The binder covered a patch of aminodeoxychorismate lyase that ran from the face of a helix, across a strand and its adjoining loop, to a mixed polar and hydrophobic area formed by residues near the enzyme's C-terminal end. The binder was a nanobody (VHH) of 116 residues. Numbering is sequential along each chain and follows no antibody scheme.

Target sequence: MWWIDGKAEQYLPVSDRSIQFGDGCFTTSRVVNGRIVWLDRHIRRLQQAAEKLLLPDPGWQQLSDEMQQAAEGRVDGVVKAIISRGNGGRGYSPAGCDKPVRIVMQAAYPQHYVQWRQDGIRLALSPVSLAQSAWLAGIKHLNRLEQVFIRMHLEQSGADEALVLDTSGALVECCAANLFWRKGKRVFTPDVSLAGVDGVARRHIMALLSASAYELHVVTEPLETLADADEVLVCNALMPVIPVNQAHIWCYRSRELYDCLSPNCES

Starting nanobody: EVKLVESGGGLVQPGGSLRLSCAASGSISDFKIIGWYRQTPGKQRDLVADILPGDRKLYGDSVKGRFTISRDNTKNTVYLQMNSLKPEDTAVYYCYGLEVFSPQYWGQGTQVTVSS

Predicted complex (target, then binder):
């Protein structure tokens, strides 16, 4: 079910800049017992994206209320929010586009994440590299063709998710998830300042780790750093955290970090 | 469409060596990832070794130090030099390649048997 600016609606004008240019950003949130997990953090991520994209204020309180209303009465589910710059401008110029559009939709929870949390998953290595962009990196914007190609290759591989590098060869993330790995008490996650998405679950896990006995390191490393890792995890707002049994050529058995983090990612 | 054809398999004694070749019917210079899997009966294919962008080479833990992967783009061929072979290296070895705009490429496989 879809809402546009708070009204049940599923059609946009073809002139909308989200369609014409991918001119917008989005977030995908988890519903548990009628409530959006980390709602305030999802809104904050959209605000930060809008600030960087120079999008006008779409009505943040209205969006928050609309997202929460879409979650009501559901035991589990997904609520996605999209902010479009809307209609207007001339070509690439967004001049005069001062009425952004709020889009909210609800969908079923991906039930395979339940099994993945229990059994663990296998990661392929994607042949698609992310372009670097210092000013767009970290943002979950609407230009997702790279992820479409990553997903297409992933589906042919038989793996559950895929490791993704940037064009410099640095390990960045997965197709739809962020990445953590552990070497003893040191826990690492890739720097997403040049490519990738600064995920809500990633930030939550980083905060949990900062309050723990683990040492958190944000790094730029080649894929090979995973060769001597004790444990690998993936995360996104829906999973929320899933253990990895195999990443490309390397296998993992430990769930020490997973067991530590998992109970604290449900709220 | 590129076709991959493996050769060089066979029967070898423990401690022996074999060199596998994977000849491509077209250019392999556009492959982002190219390498070797192996499969024993009743098991999933295991990644043995591959070459990543920037000529970076990775090896599985069970073969590291014993196997060497290389490629010759002018001959459109990938090689797997297998030294110090063990009975557990017995498998069908498959060449594979990945590029951005095509499905995965797989060879037909070549049998390697390590037995006294």
């Amino acid at each position: 079910m879809w809402w546009i600016d708070g009204k049940a609606e599923q059609y946009l004008p073809v002139s909308d800049r989200s369609i014409q240019f991918g001119d917008g950003c989005f977030t995908t949130s988890r519903v548990v017992n009628g409530r959006i997990v980390w709602l305030d953090r999802h809104i904050r991520r959209l605000q930060q994206a809008a600030e960087k994209l120079l999008l006008p204020d779409p009505g943040w309180q209205q969006l928050s209320d609309e997202m929460q209303q879409a979650a009501e009465g559901r035991v589990d589910g997904v609520v996605k929010a999209i902010i479009s710059r809307g209609n207007g401008g001339r070509g690439y110029s967004p001049a005069g586009c001062d009425k952004p559009v709020r889009i909210v939709m609800q969908a079923a929870y991906p039930q395979h994440y339940v099994q993945w949390r229990q059994d663990g998953i296998r990661l392929a290595l994607s042949p698609v590299s992310l372009a670097q962009s210092a000013w767009l990196a970290g943002i979950k914007h609407l230009n997702r063709l790279e992820q479409v190609f990553i997903r297409m290759h992933l589906e042919q591989s038989g793996a559950d998710e895929a490791l993704v590098l940037d064009t410099s060869g640095a390990l960045v993330e997965c197709c739809a998830a962020n990445l953590f790995w552990r070497k003893g008490k040191r826990v690492f996650t890739p720097d997403v300042s040049l490519a990738g998405v600064d995920g809500v679950a990633r930030r939550h896990i980083m905060a949990l780790l900062s309050a723990s006995a683990y040492e958190l390191h944000v790094v730029t490393e080649p894929l090979e750093t995973l060769a001597d890792a004790d444990e690998v995890l993936v995360c996104n707002a829906l999973m929320p955290v899933i253990p990895v049994n195999q990443a490309h050529i390397w296998c993992y058995r430990s769930r020490e970090l997973y067991d530590c983090l998992s109970p604290n990612c449900e709220s | 469409e590129v076709k991959l054809v493996e050769s060089g398999g066979g029967l070898v004694q423990p401690g022996g060596s074999l060199r596998l070749s994977c000849a491509a019917s077209g250019s392999i210079s556009d492959f982002k990832i190219i390498g070797w899997y192996r499969q024993t009966p009743g098991k999933q294919r295991d990644l043995v070794a591959d070459i990543l962008p920037g000529d970076r080479k990775l090896y599985g833990d069970s073969v590291k130090g014993r196997f060497t992967i290389s490629r010759d783009n002018t001959k459109n061929t990938v090689y797997l030099q297998m030294n110090s072979l063990k009975p557990e290296d017995t498998a069908v070895y498959y060449c594979y390649g990945l590029e951005v705009f095509s499905p995965q490429y797989w060879g037909q496989g070549t049998q390697v048997t390590v037995s006294s």

All structures were computed, and every statement about binding was a prediction rather than a measurement.

In the starting model, the nanobody's CDR3 lay along the target's helix at Phe149, His153 and Gln156. CDR1, with help from the other loops, covered the target's Leu125 and Pro127, while CDR2 and the framework residue Leu47 faced its Glu224, His248, Ile249 and Trp250. Each candidate was made from the incumbent, the best design up to that point, and compared with it. All substitutions were in the nanobody.

The first candidate carried Glu99Lys in CDR3, where the glutamate's backbone had formed a hydrogen bond with the target's His153. The variant was predicted to bind about as well as the incumbent and was not kept. Lys99 made the same bond. Because the contact used the main chain, even a reversal of side-chain charge probably mattered little.

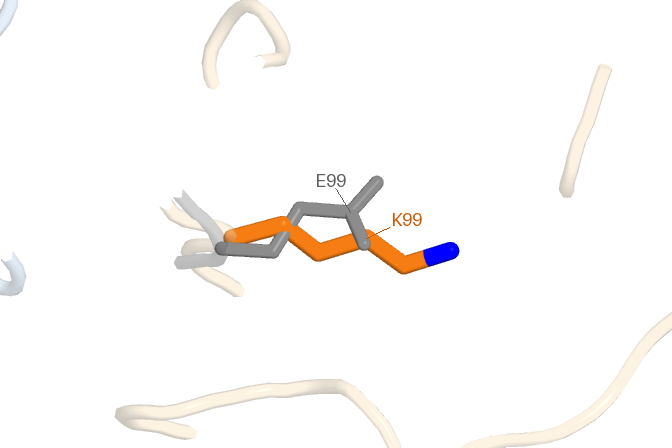
Glu99Lys, with no target residue near enough to draw; close-ups show the old side chain in gray, the new one in orange and target residues in blue. The close-ups each come from a single predicted structure, whose polar contacts are dashed; the text follows the consensus of the predictions, so the two can differ.

Candidate 2 combined Leu58Phe in CDR2 with Val100Ala in CDR3. Leu58 had rested against the target's Glu224 and Trp250, and the backbone of Val100 had bonded to His153. Carrying both substitutions, the nanobody was expected to bind much like the incumbent, which stayed. The larger Phe58 also reached the target's His248 and Ile249, and Ala100 kept the backbone bond. Elsewhere, the nanobody's Gln44 gained a hydrogen bond to Arg122 and its Ser102 a backbone bond to His153. The broader contact brought no clear predicted benefit.

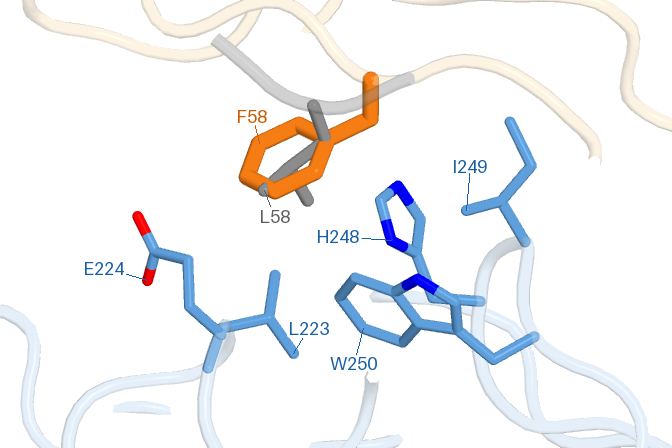
Leu58Phe beside the target's Leu223, Glu224, His248, Ile249 and Trp250.

Candidate 3 paired Glu99Lys with Val100Ala, changing neighboring residues that had both held the target's His153 through their backbones. The prediction marked it as a far worse binder, and no reliable pose emerged. Each substitution had been tolerated in an earlier candidate, so the contacts did not explain this. Together they may have altered the shape that CDR3 preferred.

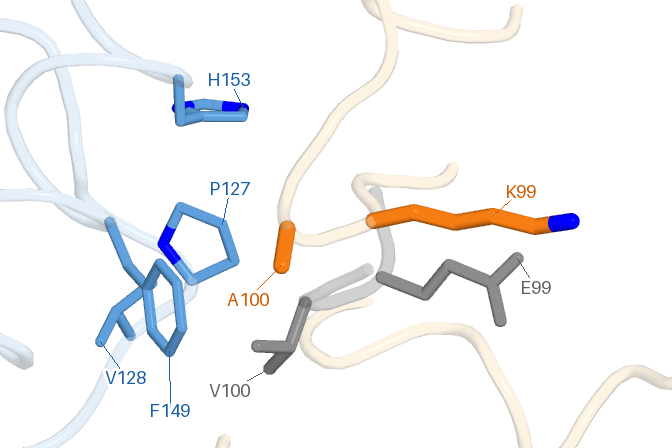
Val100Ala and Glu99Lys with the target's Pro127, Val128, Phe149 and His153.

Candidate 4 introduced Arg56Lys, Leu58Ile and Val100Asn. In CDR2, Arg56 had formed a salt bridge with the target's Glu224 and Leu58 had touched Glu224 and Trp250, while Val100 had supplied its backbone bond to His153. These changes hurt predicted binding badly, and the nanobody could not be placed with confidence. Lysine keeps the charge of arginine but lacks its broad guanidinium group, and isoleucine branches closer to the backbone than leucine. Either might have spoiled the fit around Glu224, although Asn100 could equally have been responsible.

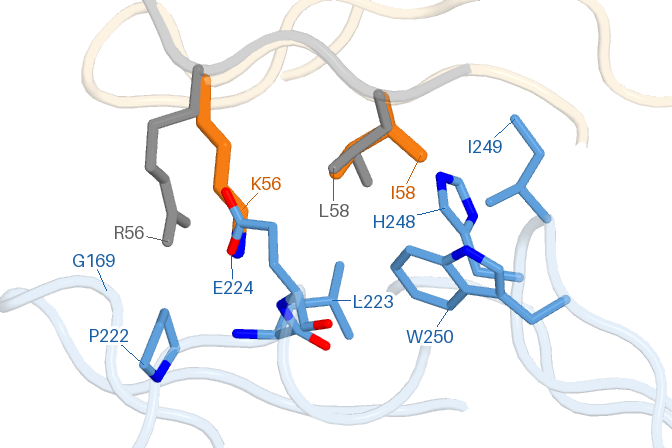
Leu58Ile and Arg56Lys, overlaid on the incumbent's pose, near the target's Leu223, Glu224, His248 and Trp250.

Candidate 5 carried Arg56Gly and Tyr96Phe. Arg56 was the salt-bridge partner of the target's Glu224, whereas Tyr96, at the base of CDR3, had only grazed His248. The complex was predicted to be much less tight than the incumbent's, and its geometry was uncertain. Glycine cannot form a salt bridge and makes a loop more flexible, which offered a plausible cause. The loss of the tyrosine hydroxyl could not be ruled out.

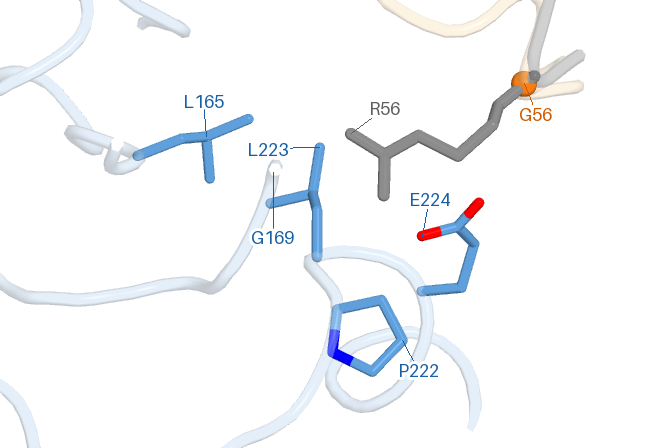
Arg56Gly, overlaid on the incumbent's pose, with the target's Leu165, Gly169, Pro222, Leu223 and Glu224.

Candidate 6 changed only CDR1, with Lys32Val. The lysine had lain against the target's Pro127. This variant was predicted to bind less avidly than the incumbent, and it gave no dependable pose. The long aliphatic stem of lysine can cover a proline ring while leaving its charge in solvent, and the short, branched valine may have lacked the reach.

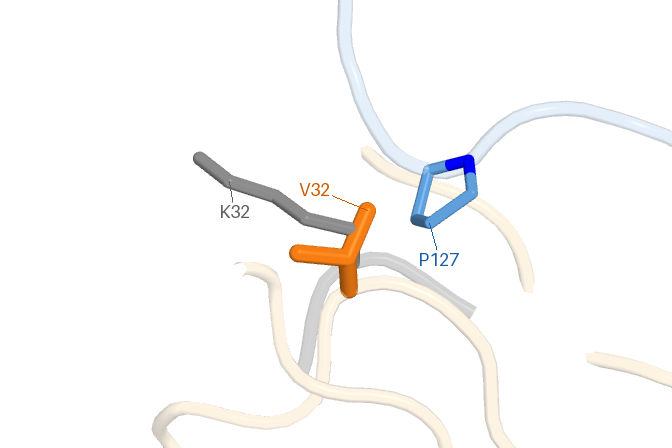
Lys32Val next to the target's Pro127.

Candidate 7 brought together Tyr96Phe and Pro103Phe in CDR3. The original residues had made only glancing contact with the target, Tyr96 at His248 and Pro103 at Gln156. With this pair, the nanobody was predicted to bind far worse, and its position remained unresolved. Such light contacts did not account for so large a drop. Proline restrains the backbone, so its removal may have loosened the loop, but Tyr96Phe had now appeared in two poor candidates and was also suspect.

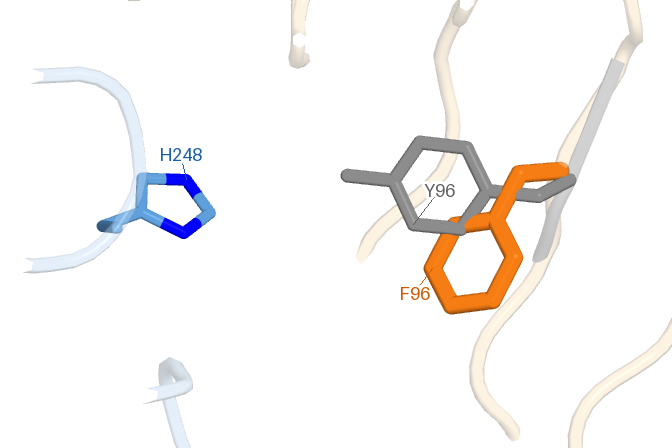
Tyr96Phe, overlaid on the incumbent's pose, near the target's His248.

Candidate 8 altered every CDR, with Ile33Phe, Asp50His and Ser102Asp. Ile33 had packed against the target's Leu125, Asp50 had hydrogen-bonded to His248, and Ser102 had just brushed His153. It was probably a much worse binder, according to a prediction that found no trustworthy arrangement of the chains. Rings at positions 33 and 50 might have crowded the interface, and Asp102 added a charge beside a partly hydrophobic helix face. Their effects could not be separated.

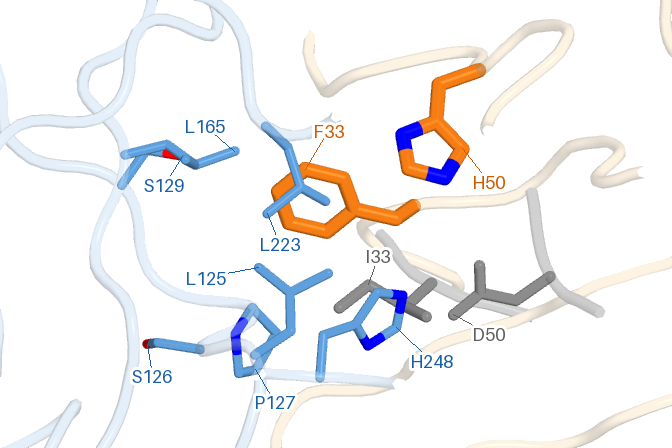
Ile33Phe and Asp50His among the target's Leu125, Ser126, Pro127, Leu165, Leu223 and His248.

Candidate 9 combined Glu99Lys, Val100Ala and Ser102Pro. Glu99 and Val100 had made backbone bonds to the target's His153, which Ser102 had scarcely touched. The changes helped predicted binding, and this candidate became the incumbent. Lys99 and Ala100 preserved the backbone bonds, while Pro102 settled against the target's Phe149, Met152 and His153. The nanobody's Gln104 also gained a hydrogen bond to the backbone of His153.

The only difference from candidate 3 was Ser102Pro, so in this background the proline turned a large predicted loss into a gain. Its ring offered a nonpolar surface to the helix and probably stiffened CDR3 as well. Whether it needed the other two substitutions was not tested.

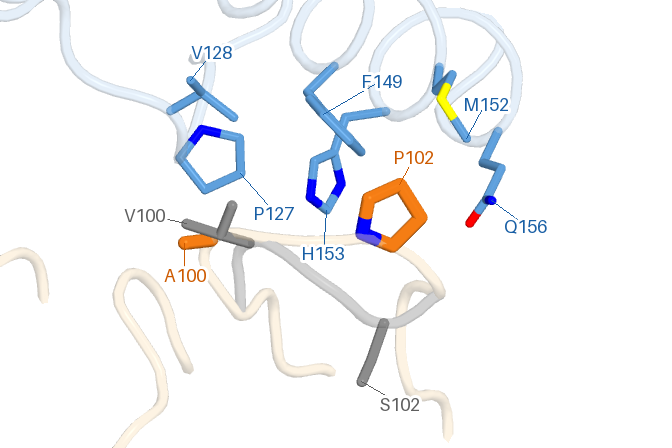
Val100Ala and Ser102Pro with the target's Pro127, Phe149, Met152, His153 and Gln156.

Candidate 10 carried Asp50Leu alone, replacing the CDR2 residue that had hydrogen-bonded to the target's His248. The modelled complex was far weaker than the incumbent's, with no well-defined pose. Leucine is fairly close to aspartate in shape, but its side chain cannot hydrogen-bond. It probably left the histidine facing a nonpolar group in place of a partner.

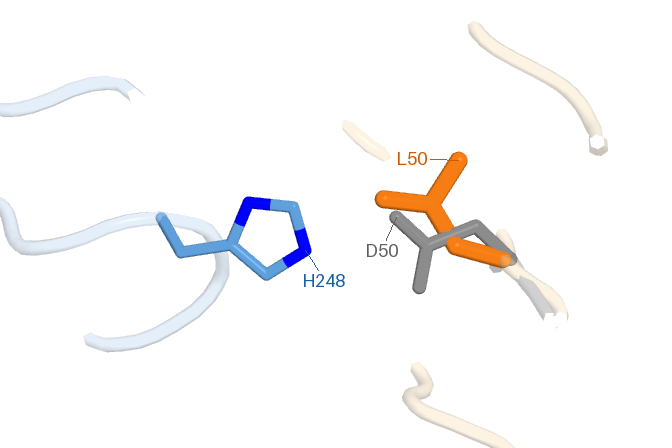
Asp50Leu, overlaid on the incumbent's pose, opposite the target's His248.

Candidate 11 made the substitution Leu98Asp in CDR3, where the leucine had covered part of the target's Pro127. It was expected to bind much less avidly than the incumbent, and no convincing placement was found. Aspartate presumably gave up the hydrophobic contact and put a charge, costly to strip of water, against a ring that could not compensate for it.

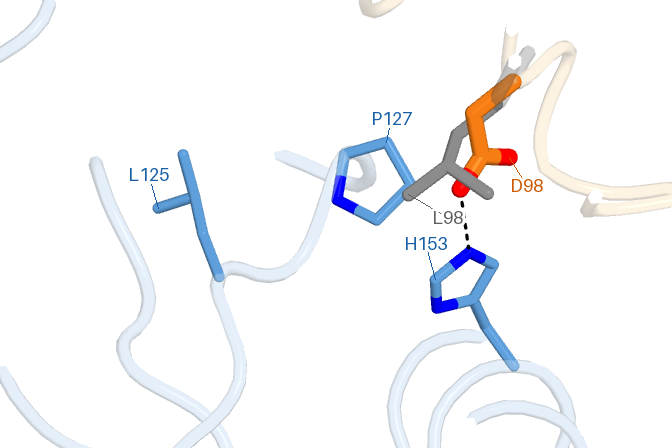
Leu98Asp near the target's Leu125, Pro127 and His153.

Candidate 12 carried Asp50Ser and Leu52Ile in CDR2. Asp50 had bonded to the target's His248, and Leu52 had leaned on Leu125. So changed, the nanobody was predicted to bind better, and it took over as the incumbent with both substitutions. Ser50 maintained the hydrogen bond, while Ile52 touched Leu223 as well as Leu125. The nanobody's Pro53 came to rest on the target's Leu165, and its Gln104 shifted a hydrogen bond from the backbone of His153 to that of Gln156.

A small polar group thus seemed sufficient for His248, with no need for a negative charge. CDR2 may also have sat more snugly on the target's cluster of leucines, though neither substitution could be credited alone.

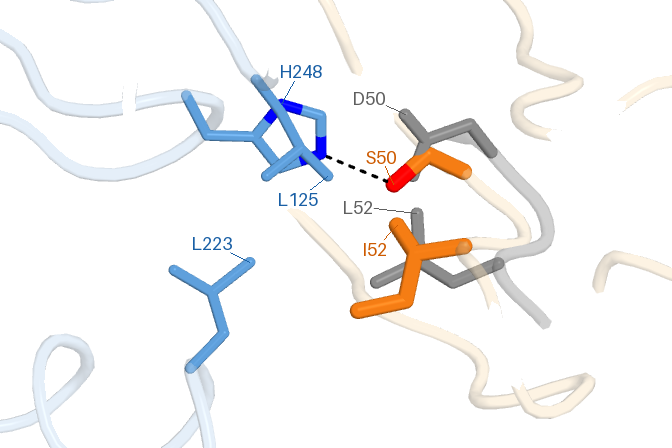
Leu52Ile and Asp50Ser with the target's Leu125, Leu223 and His248.

Candidate 13 introduced Pro103Ile at a CDR3 position that had made only marginal contact with the target's Gln156. The prediction pointed to a far worse binder, without a credible pose. Phenylalanine at this position had also been part of a poor candidate, and here the proline's replacement was the sole change. Pro103 probably served to shape the loop, although a larger side chain might also have been hard to accommodate.

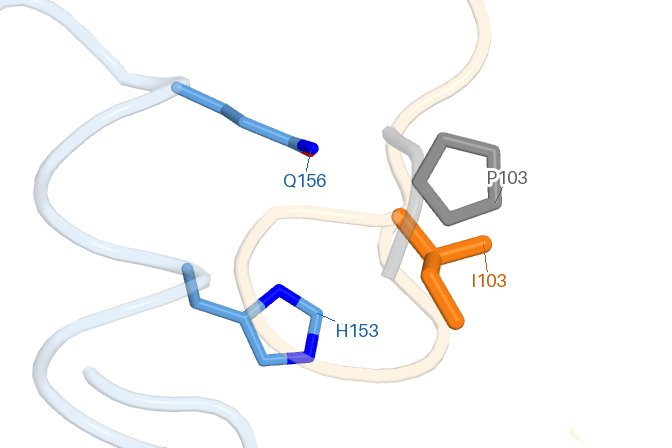
Pro103Ile, overlaid on the incumbent's pose, beside the target's His153 and Gln156.

Candidate 14 shortened a CDR3 side chain with Gln104Asn. The glutamine had lain against the target's Gln156 and hydrogen-bonded to it through both its side chain and its backbone. The change improved predicted binding, making this the new incumbent. Asn104 still touched Gln156 and kept its own backbone bond to it, but its side chain now bonded to both the backbone and the side chain of His153. With one methylene fewer, the amide was apparently better placed against the helix and had less freedom to lose on binding.

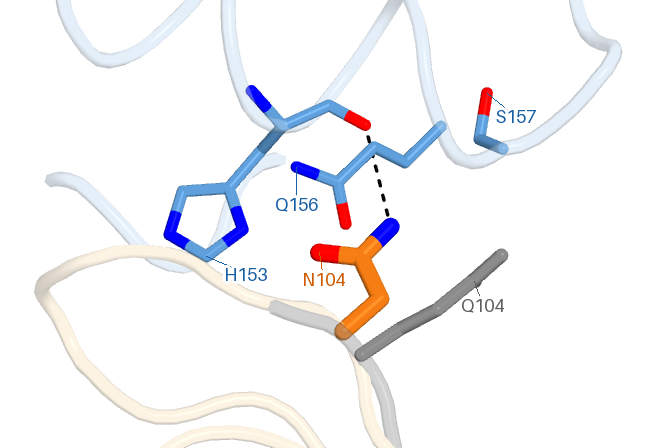
Gln104Asn with the target's His153, Gln156 and Ser157.

Candidate 15 combined Ile52Gln, Phe101Leu and Asn104Leu. Ile52 had contacted the target's Leu125 and Leu223, Phe101 had packed against Phe149, and Asn104 had bonded to His153 and Gln156. The complex was computed to be far less tight than the incumbent's, and the model did not settle on a reliable pose. The candidate put a polar group among leucines, removed an aromatic partner and gave up the hydrogen-bonding amide at position 104. Any of these could have contributed.

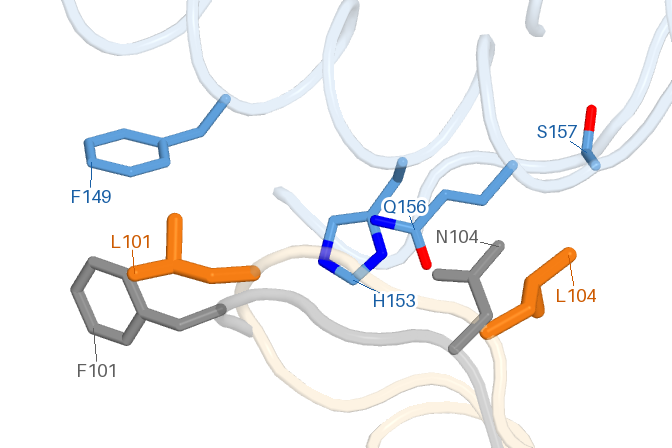
Asn104Leu and Phe101Leu, overlaid on the incumbent's pose, with the target's Phe149, His153, Gln156 and Ser157.

Candidate 16 paired the reversion Ile52Leu with Leu58Phe. Ile52 had spanned the target's Leu125 and Leu223, and Leu58 had sat against Glu224 and Trp250. The variant was predicted to bind less avidly than the incumbent and was set aside. Phe58 again extended to His248 and Ile249, and the nanobody's Gln44 and Arg45 engaged the target's Arg122. However, Leu52 no longer reached Leu223, Pro53 left Leu165, and Arg56 lost its close packing with Glu224. The seating of CDR2 seemed to matter more than the added contacts. Since Leu58Phe had been part of a neutral candidate earlier, the reversion was the likelier cause, but it was not isolated.

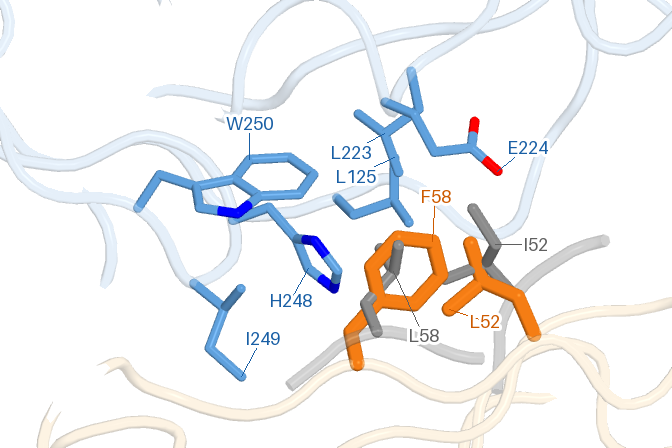
Leu58Phe and Ile52Leu with the target's Leu125, Leu223, Glu224, His248, Ile249 and Trp250.

The best design overall was candidate 14, which differed from the start by Asp50Ser, Leu52Ile, Glu99Lys, Val100Ala, Ser102Pro and Gln104Asn. It was predicted to bind far better than the starting nanobody, and its interface was modelled with confidence.

Final nanobody: EVKLVESGGGLVQPGGSLRLSCAASGSISDFKIIGWYRQTPGKQRDLVASIIPGDRKLYGDSVKGRFTISRDNTKNTVYLQMNSLKPEDTAVYYCYGLKAFPPNYWGQGTQVTVSS

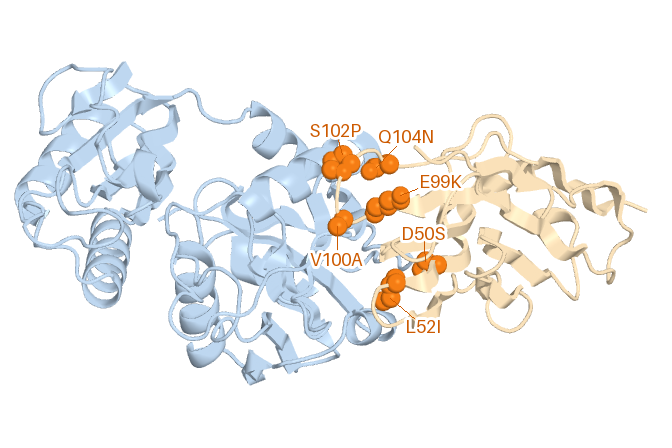
The whole final complex, with the target in pale blue, the nanobody in pale orange and the side chains that differ from the start as orange spheres.

Against the target's helix, the predictions favored a restrained CDR3, with Pro102 on Phe149, Met152 and His153, Pro103 kept beside it, and the short amide of Asn104 bonding to His153 next to Gln156. The nanobody's Phe101 supplied an aromatic partner for Phe149, though it was never changed alone. Positions 99 and 100 bonded through their backbones and allowed some variation, depending on the rest of the loop.

Over the target's Pro127, Leu125, Leu165 and Leu223, the predictions favored aliphatic surfaces, provided by the stem of Lys32 and by Ile33, Ile52, Pro53 and Leu98. The target's His248 was suited by a small hydrogen-bonding residue at position 50, and the best design retained Arg56 for Glu224, with Leu47 and Leu58 covering the Ile249 and Trp250 area. The clearest changes to avoid were a nonpolar residue at 50, an acidic one at 98, a short branched one at 32 and the replacement of Pro103. Enlarging position 58 to phenylalanine widened the contact, but neither candidate that carried it was predicted to bind better.